Engineer: The target is UPF0225 protein SAMN02800691_2020, from Pseudomonadota: MAGITAHPCACGSGATYTACCGRWHAGTPAPSAEALMRSRYSAYVLGLEDYLLATWHPSTRPASLGLATQSPKPTWLGLSVKSHENPTVDTAIVEFVARLRMGGGSAERMHEVSRFVREDGRWYYVDGDVS

The starting binder is a nanobody, numbered sequentially along its chain: EVQLVESGGGLVQAGGSLRLSCAASGSIKGAYLAGWYRQAPGKQRVVVASIKKDGRIDYSNSVKGRFTISRDNAKNTVYLQMNSLKPEDTAVYYCWLLYGMLLFYWGQGTQVTVSS

Analyst: Every structure here is predicted, and every binding outcome is inferred from those predictions rather than measured.

Engineer: The first variant puts phenylalanine in place of the binder's Leu33, in CDR1, and asparagine in place of Asp58, in CDR2. Leu33 rests against target Glu108, while Asp58 sits near that same acid and hydrogen-bonds to target Ser106. What happens?

Analyst: Predicted binding is about the same, so the starting sequence remains the working design. Phe33 still meets Glu108. Asn58 removes the like-charge pairing but loses the hydrogen bond, effects that may cancel.

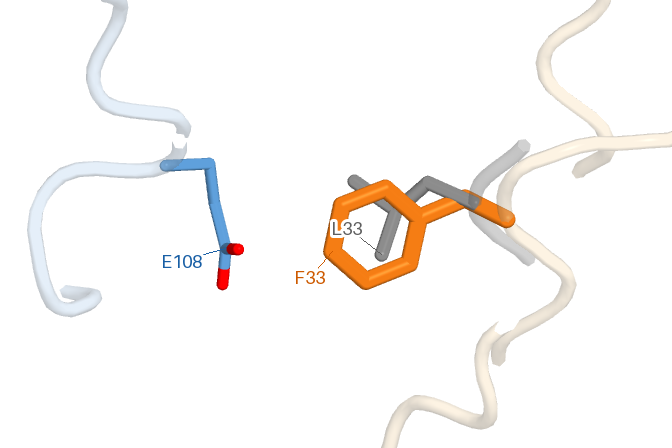
Phenylalanine in place of Leu33 beside target Glu108, with the old side chain gray, the new one orange and the target blue. These views use one predicted model apiece and draw its polar contacts as dashes; the text follows the consensus of the predictions, so the two can differ.

Engineer: What about isoleucine in place of Lys53, a CDR2 residue that grazes target Val130?

Analyst: It is predicted to bind better and becomes the working design. Ile53 lightly brushes target Val130 and Ser131. A nonpolar side chain may suit the valine, though such faint contacts explain little.

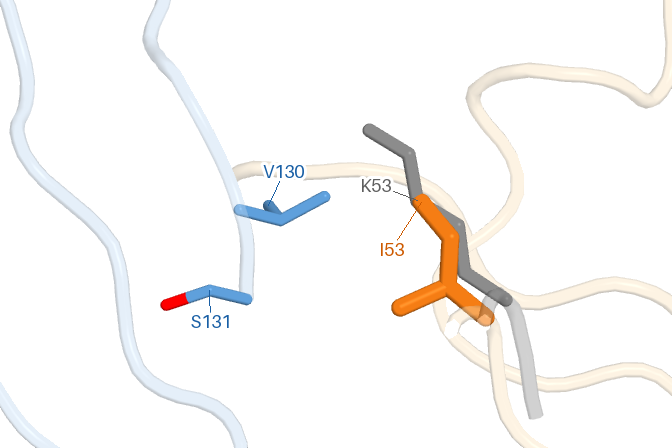
Isoleucine in place of Lys53, near target Val130 and Ser131.

Engineer: In CDR3, Gly100 skims target Met110, Glu112, Tyr125 and Val130, and Leu103 lies against target Trp56 and Pro62. Suppose we put phenylalanine in place of Gly100 and glycine in place of Leu103?

Analyst: Predicted binding is far weaker, and the binder cannot be placed reliably. The ring may crowd the target, or the leucine's packing may be missed, but this pair cannot separate the two.

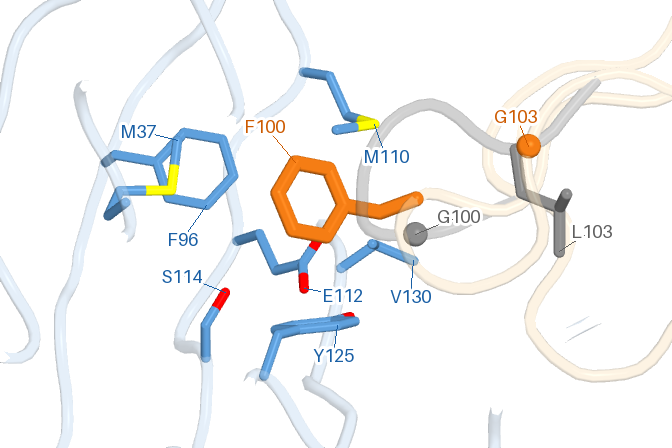
Phenylalanine in place of Gly100 and glycine in place of Leu103, laid onto the earlier pose near target Met110, Glu112 and Tyr125.

Engineer: Lys52 in CDR2 forms a salt bridge with target Glu108. How does leucine fare in its place?

Analyst: That variant is predicted to bind far worse. No dependable binding arrangement emerges, so there are no contacts to show whether the cause is the lost charge or leucine's shape.

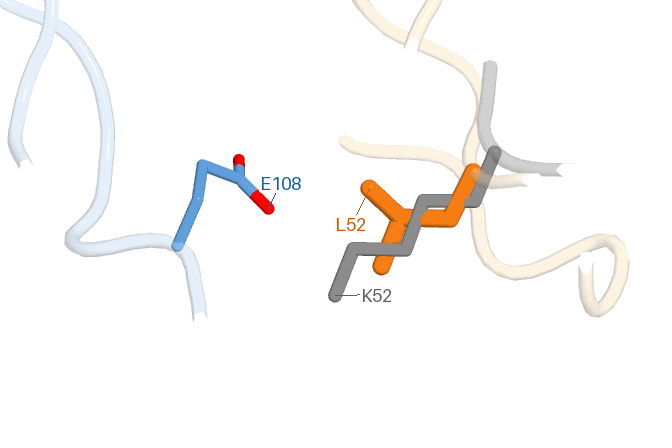
Leucine in place of Lys52, beside target Glu108.

Engineer: Next come phenylalanine in place of Tyr32, in CDR1, and glycine in place of Met101, in CDR3. Tyr32 touches target Arg109, Met110 and Ser131 and hydrogen-bonds to the Arg109 backbone. Met101 touches target Met37, Phe96 and Tyr125, with its backbone bonded to Tyr44 and Glu112.

Analyst: The modelled interaction gets much stronger, and both replacements are kept. Phe32 gives up the hydrogen bond but retains the packing and adds target Val130. Gly101 loses the side-chain contacts, while its backbone bonds now include Tyr125. Glycine may let the loop settle more closely, though neither replacement can be credited alone.

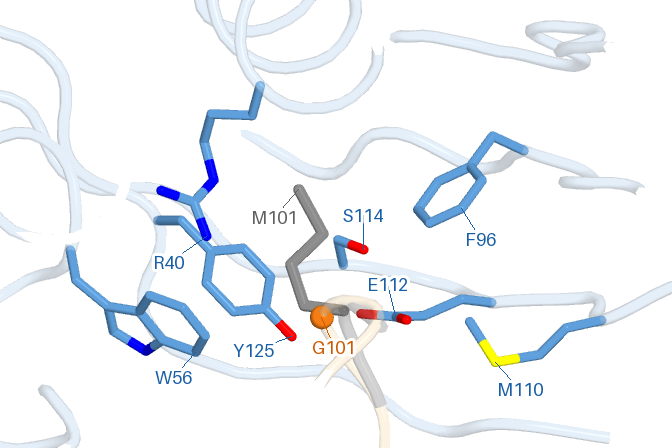
Glycine in place of Met101, near target Phe96, Glu112 and Tyr125.

Engineer: Now take serine in place of that backbone-bonded Gly101, with glutamate in place of Leu102, which nestles against target Tyr44, Trp76 and Met110.

Analyst: Predicted binding is weaker, and the binder shifts. Ser101 hydrogen-bonds to target Glu112. Glu102 forms a salt bridge with target Arg40 and bonds to Tyr44, but leaves Trp76 and Met110. The new polar contacts probably fail to repay the lost hydrophobic packing.

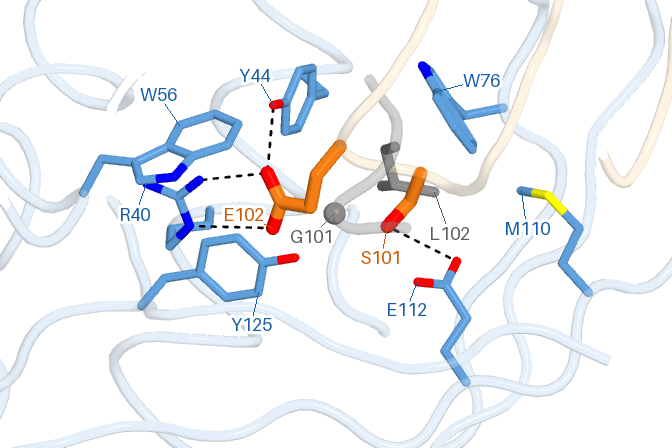
Serine in place of Gly101 and glutamate in place of Leu102, near target Arg40, Tyr44, Trp76 and Glu112.

Engineer: Leu98 in CDR3 also leans on target Met110. What does asparagine do in its place?

Analyst: It is predicted to be very harmful. Asn98 still reaches Met110, but the binder moves, and its Phe32 loses target Met110, Val130 and Ser131. Leucine may help hold CDR1 over this hydrophobic patch.

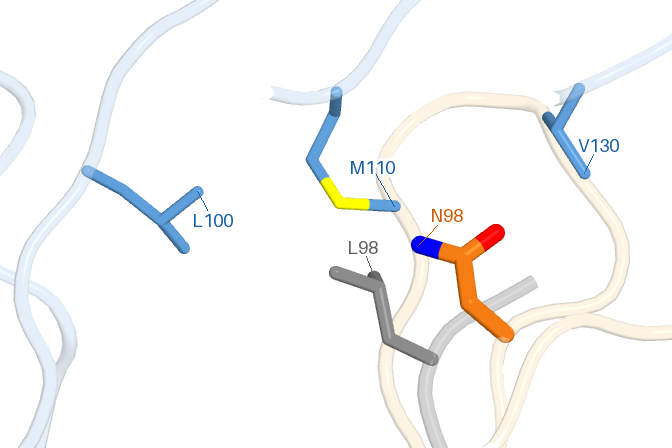
Asparagine in place of Leu98, near target Leu100, Met110 and Val130.

Engineer: And phenylalanine in place of Leu102, against target Tyr44, Trp76 and Met110?

Analyst: Predicted binding is stronger, so this joins the working design. Phe102 keeps those neighbours and adds target Tyr41, Phe96 and Ala98. The larger, flat ring appears to fill an aromatic pocket more completely.

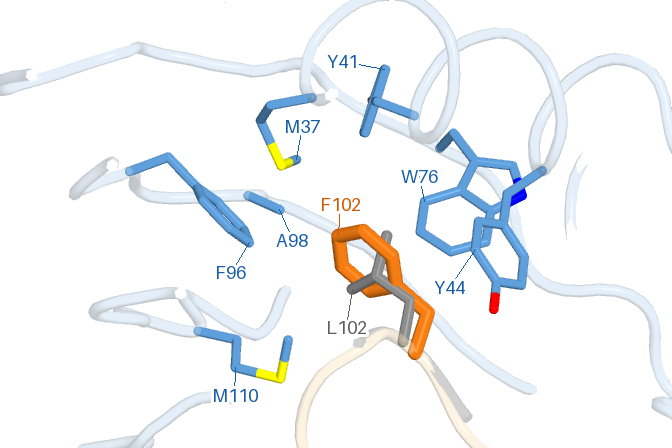
Phenylalanine in place of Leu102, among target Tyr41, Tyr44, Trp76, Phe96, Ala98 and Met110.

Engineer: Consider serine in place of Phe32 and lysine in place of Gly101. Phe32 covers target Arg109, Met110, Val130 and Ser131, and Gly101 bonds to target Tyr44, Glu112 and Tyr125.

Analyst: The modelled interaction gets much weaker, leaving the binder's position uncertain. Serine removes a broad packing surface and lysine may not fit where glycine sits, so either could be responsible.

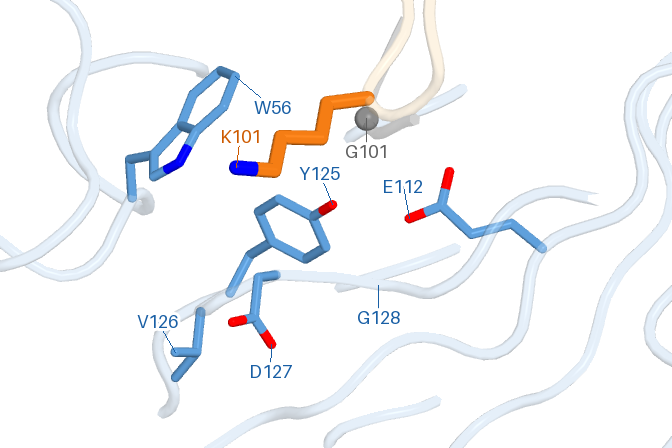
Lysine in place of Gly101, near target Trp56, Glu112, Tyr125 and Asp127.

Engineer: What about asparagine in place of Lys52, the partner of target Glu108, plus arginine in place of Gly100, which only skims the target around Met110?

Analyst: Together they are predicted to be harmless but bring no gain, so neither is kept. Asn52 hardly reaches Glu108, while Arg100 forms a salt bridge with target Asp127 and touches Gly128. One bridge may compensate for the other.

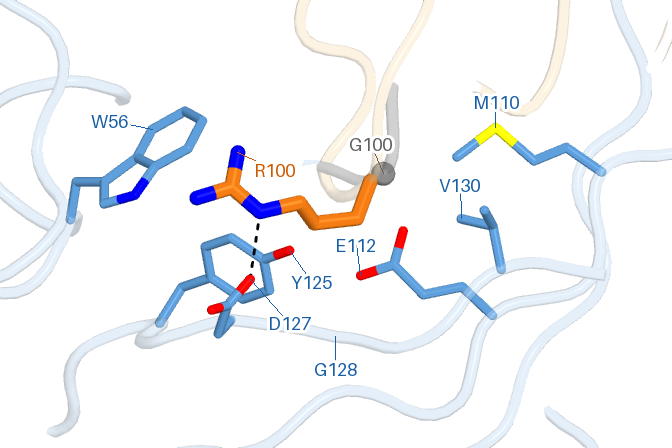
Arginine in place of Gly100, near target Tyr125, Asp127 and Gly128.

Engineer: Does methionine in place of Leu33, against target Glu108, change anything?

Analyst: Predicted binding is essentially unchanged, and leucine stays. Met33 makes the same contact, which suggests that this position accepts various hydrophobic side chains.

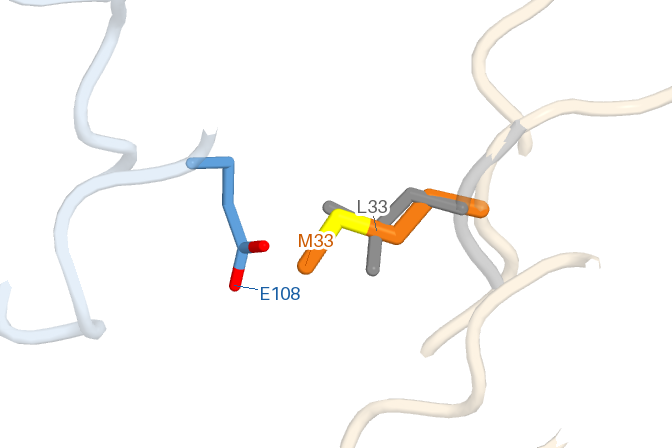
Methionine in place of Leu33, beside target Glu108.

Engineer: Phe102 occupies the aromatic pocket, and Leu103 touches target Trp56 and Pro62. What follows from isoleucine in place of Phe102 and valine in place of Leu103?

Analyst: The variant is predicted to bind much worse. Ile102 gains a backbone hydrogen bond to target Tyr44 but loses Tyr41, Phe96 and Ala98. Val103 trades Pro62 for target Leu65. These smaller, branched side chains probably leave the site underfilled.

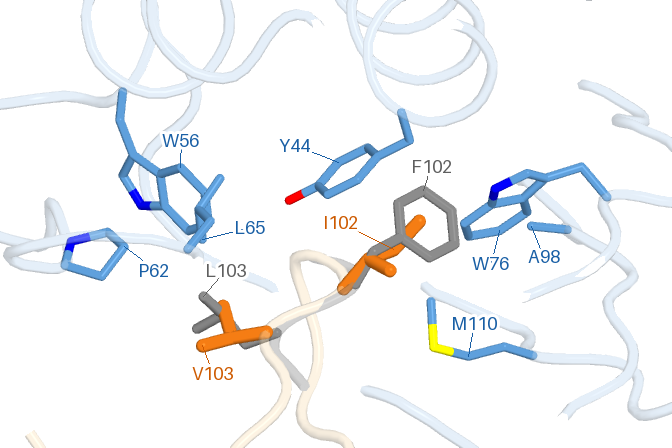
Isoleucine in place of Phe102 and valine in place of Leu103, near target Tyr44, Trp56, Leu65 and Trp76.

Engineer: Another pairing is tyrosine in place of Leu98 and serine in place of Gly100. The leucine rests on target Met110, which the glycine just brushes.

Analyst: The modelled interaction gets weaker. Tyr98 leaves Met110 for target Leu100 and Met102 and hydrogen-bonds to Gln70, while Ser100 bonds to the backbone of target Gly128. The binder's Phe32 loses target Arg109 and Ser131, hinting again that replacing Leu98 unsettles CDR1, although serine may contribute.

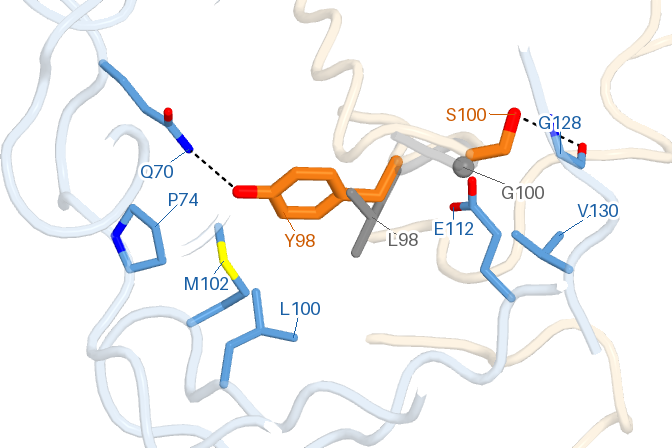
Tyrosine in place of Leu98 and serine in place of Gly100, near target Gln70, Leu100, Met102 and Gly128.

Engineer: How about aspartate in place of Gly30, which grazes target Val130 from CDR1, and isoleucine in place of Lys52, still bridged to target Glu108?

Analyst: The pair is predicted to be helpful and is carried forward. Asp30 remains peripheral. Ile52 lies against Glu108, as the binder's Phe32 now does, and its Arg56 takes over the salt bridge. Lysine thus seems dispensable here, but the contacts don't explain why leucine fares so differently, and Asp30's share is unknown.

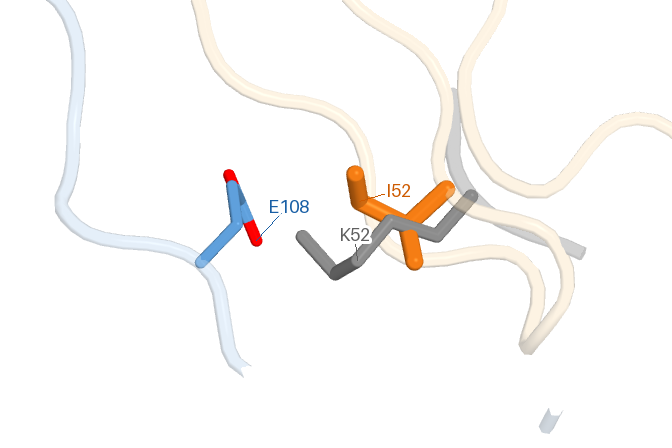
Isoleucine in place of Lys52, beside target Glu108.

Engineer: Phe32 now spans target Glu108, Arg109, Met110, Val130 and Ser131. What happens with histidine in its place?

Analyst: Predicted binding is much weaker. His32 hydrogen-bonds to the Arg109 backbone, but its packing shrinks to Met110 and Val130. A smaller, more polar ring seems to cover this surface poorly.

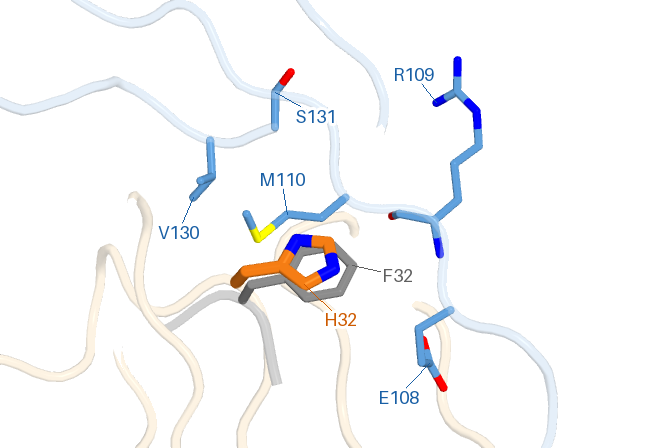
Histidine in place of Phe32, near target Glu108, Arg109, Met110, Val130 and Ser131.

Engineer: And glutamate in place of Asp58, which sits near the like charge of target Glu108?

Analyst: The modelled interaction holds about level, so aspartate stays. Glu58 gains a hydrogen bond to target Ser106, but the neighbouring negative charges remain and may limit any benefit.

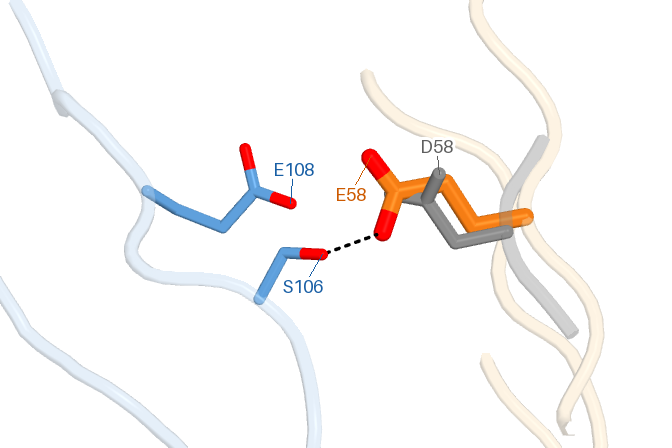
Glutamate in place of Asp58, near target Ser106 and Glu108.

Engineer: What about glutamine in place of Phe32, on that broad patch around target Met110?

Analyst: It is predicted to bind far worse. Gln32 bonds to the backbones of target Arg109 and Ser131, yet packs against only Met110 and Val130. The binder's Val47 and Ile52 also lose contacts. Hydrogen bonds apparently cannot stand in for the ring.

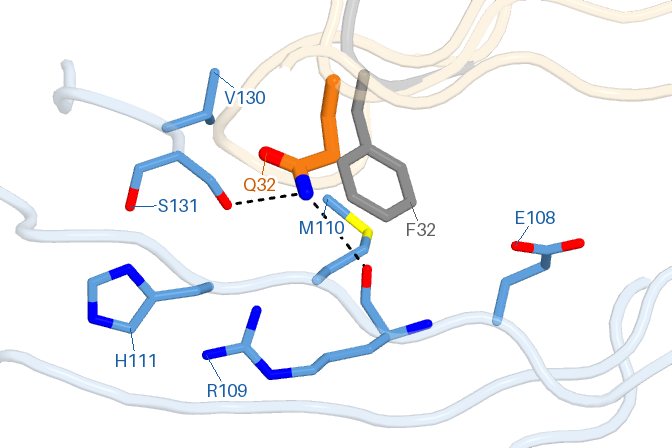
Glutamine in place of Phe32, near target Arg109, Met110, Val130 and Ser131.

Engineer: In CDR3, take aspartate in place of Tyr99, which scarcely meets target Met110, and arginine in place of Leu103, against target Trp56 and Pro62.

Analyst: That combination is predicted to be harmful. Asp99 remains marginal, and Arg103 keeps both contacts and adds target Leu65, so the contacts offer no clear explanation. Placing charges beside nonpolar surfaces may be the cost.

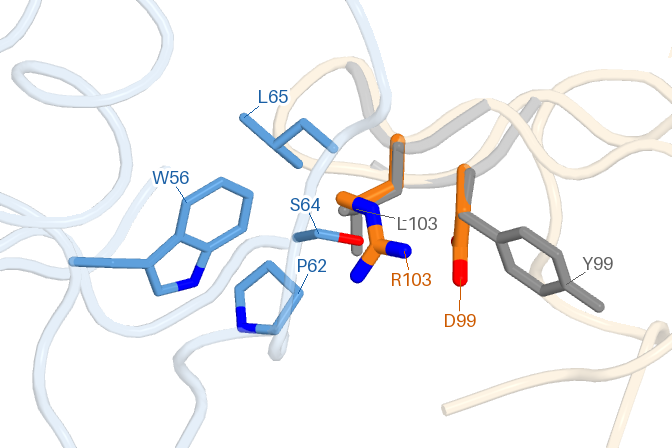
Aspartate in place of Tyr99 and arginine in place of Leu103, with target Trp56, Pro62 and Leu65.

Engineer: Which design comes out best overall?

Analyst: The one carrying Asp30, Phe32, Ile52, Ile53, Gly101 and Phe102, which has a confidently modelled interface and is predicted to bind far better than the start: EVQLVESGGGLVQAGGSLRLSCAASGSIKDAFLAGWYRQAPGKQRVVVASIIIDGRIDYSNSVKGRFTISRDNAKNTVYLQMNSLKPEDTAVYYCWLLYGGFLFYWGQGTQVTVSS

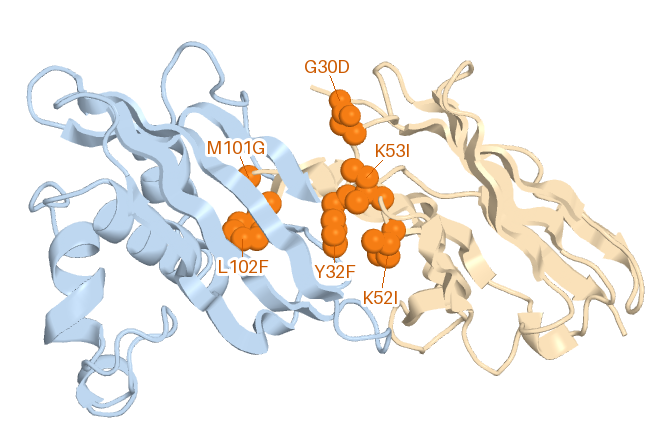
The final complex, with the target pale blue, the binder pale orange and side chains that differ from the start as orange spheres.

Engineer: What does this target want from a binder?

Analyst: The predictions favor hydrophobic rings at two binder positions: Phe102 in the pocket lined by target Tyr41, Tyr44, Trp76 and Phe96, and Phe32 across the patch around target Met110 and Val130. They also favor leucine at 98 and, on evidence from paired replacements, leucine at 103 and a backbone-bonding glycine at 101. In CDR2, the preferred design has isoleucines at 52 and 53, with Arg56 pairing with target Glu108. Positions 33 and 58 tolerate the replacements tried. The binder's Tyr37, Arg45, Val47, Trp96, Phe104 and Trp106 hold the target around Gln70 and Met102, though alternatives there are untested.

The predictions argue against smaller or polar side chains at 32 and 102, polar ones at 98, and variants that bring charge to positions 101 through 103. Added hydrogen bonds and salt bridges do not appear to make up for lost packing at the two ring positions.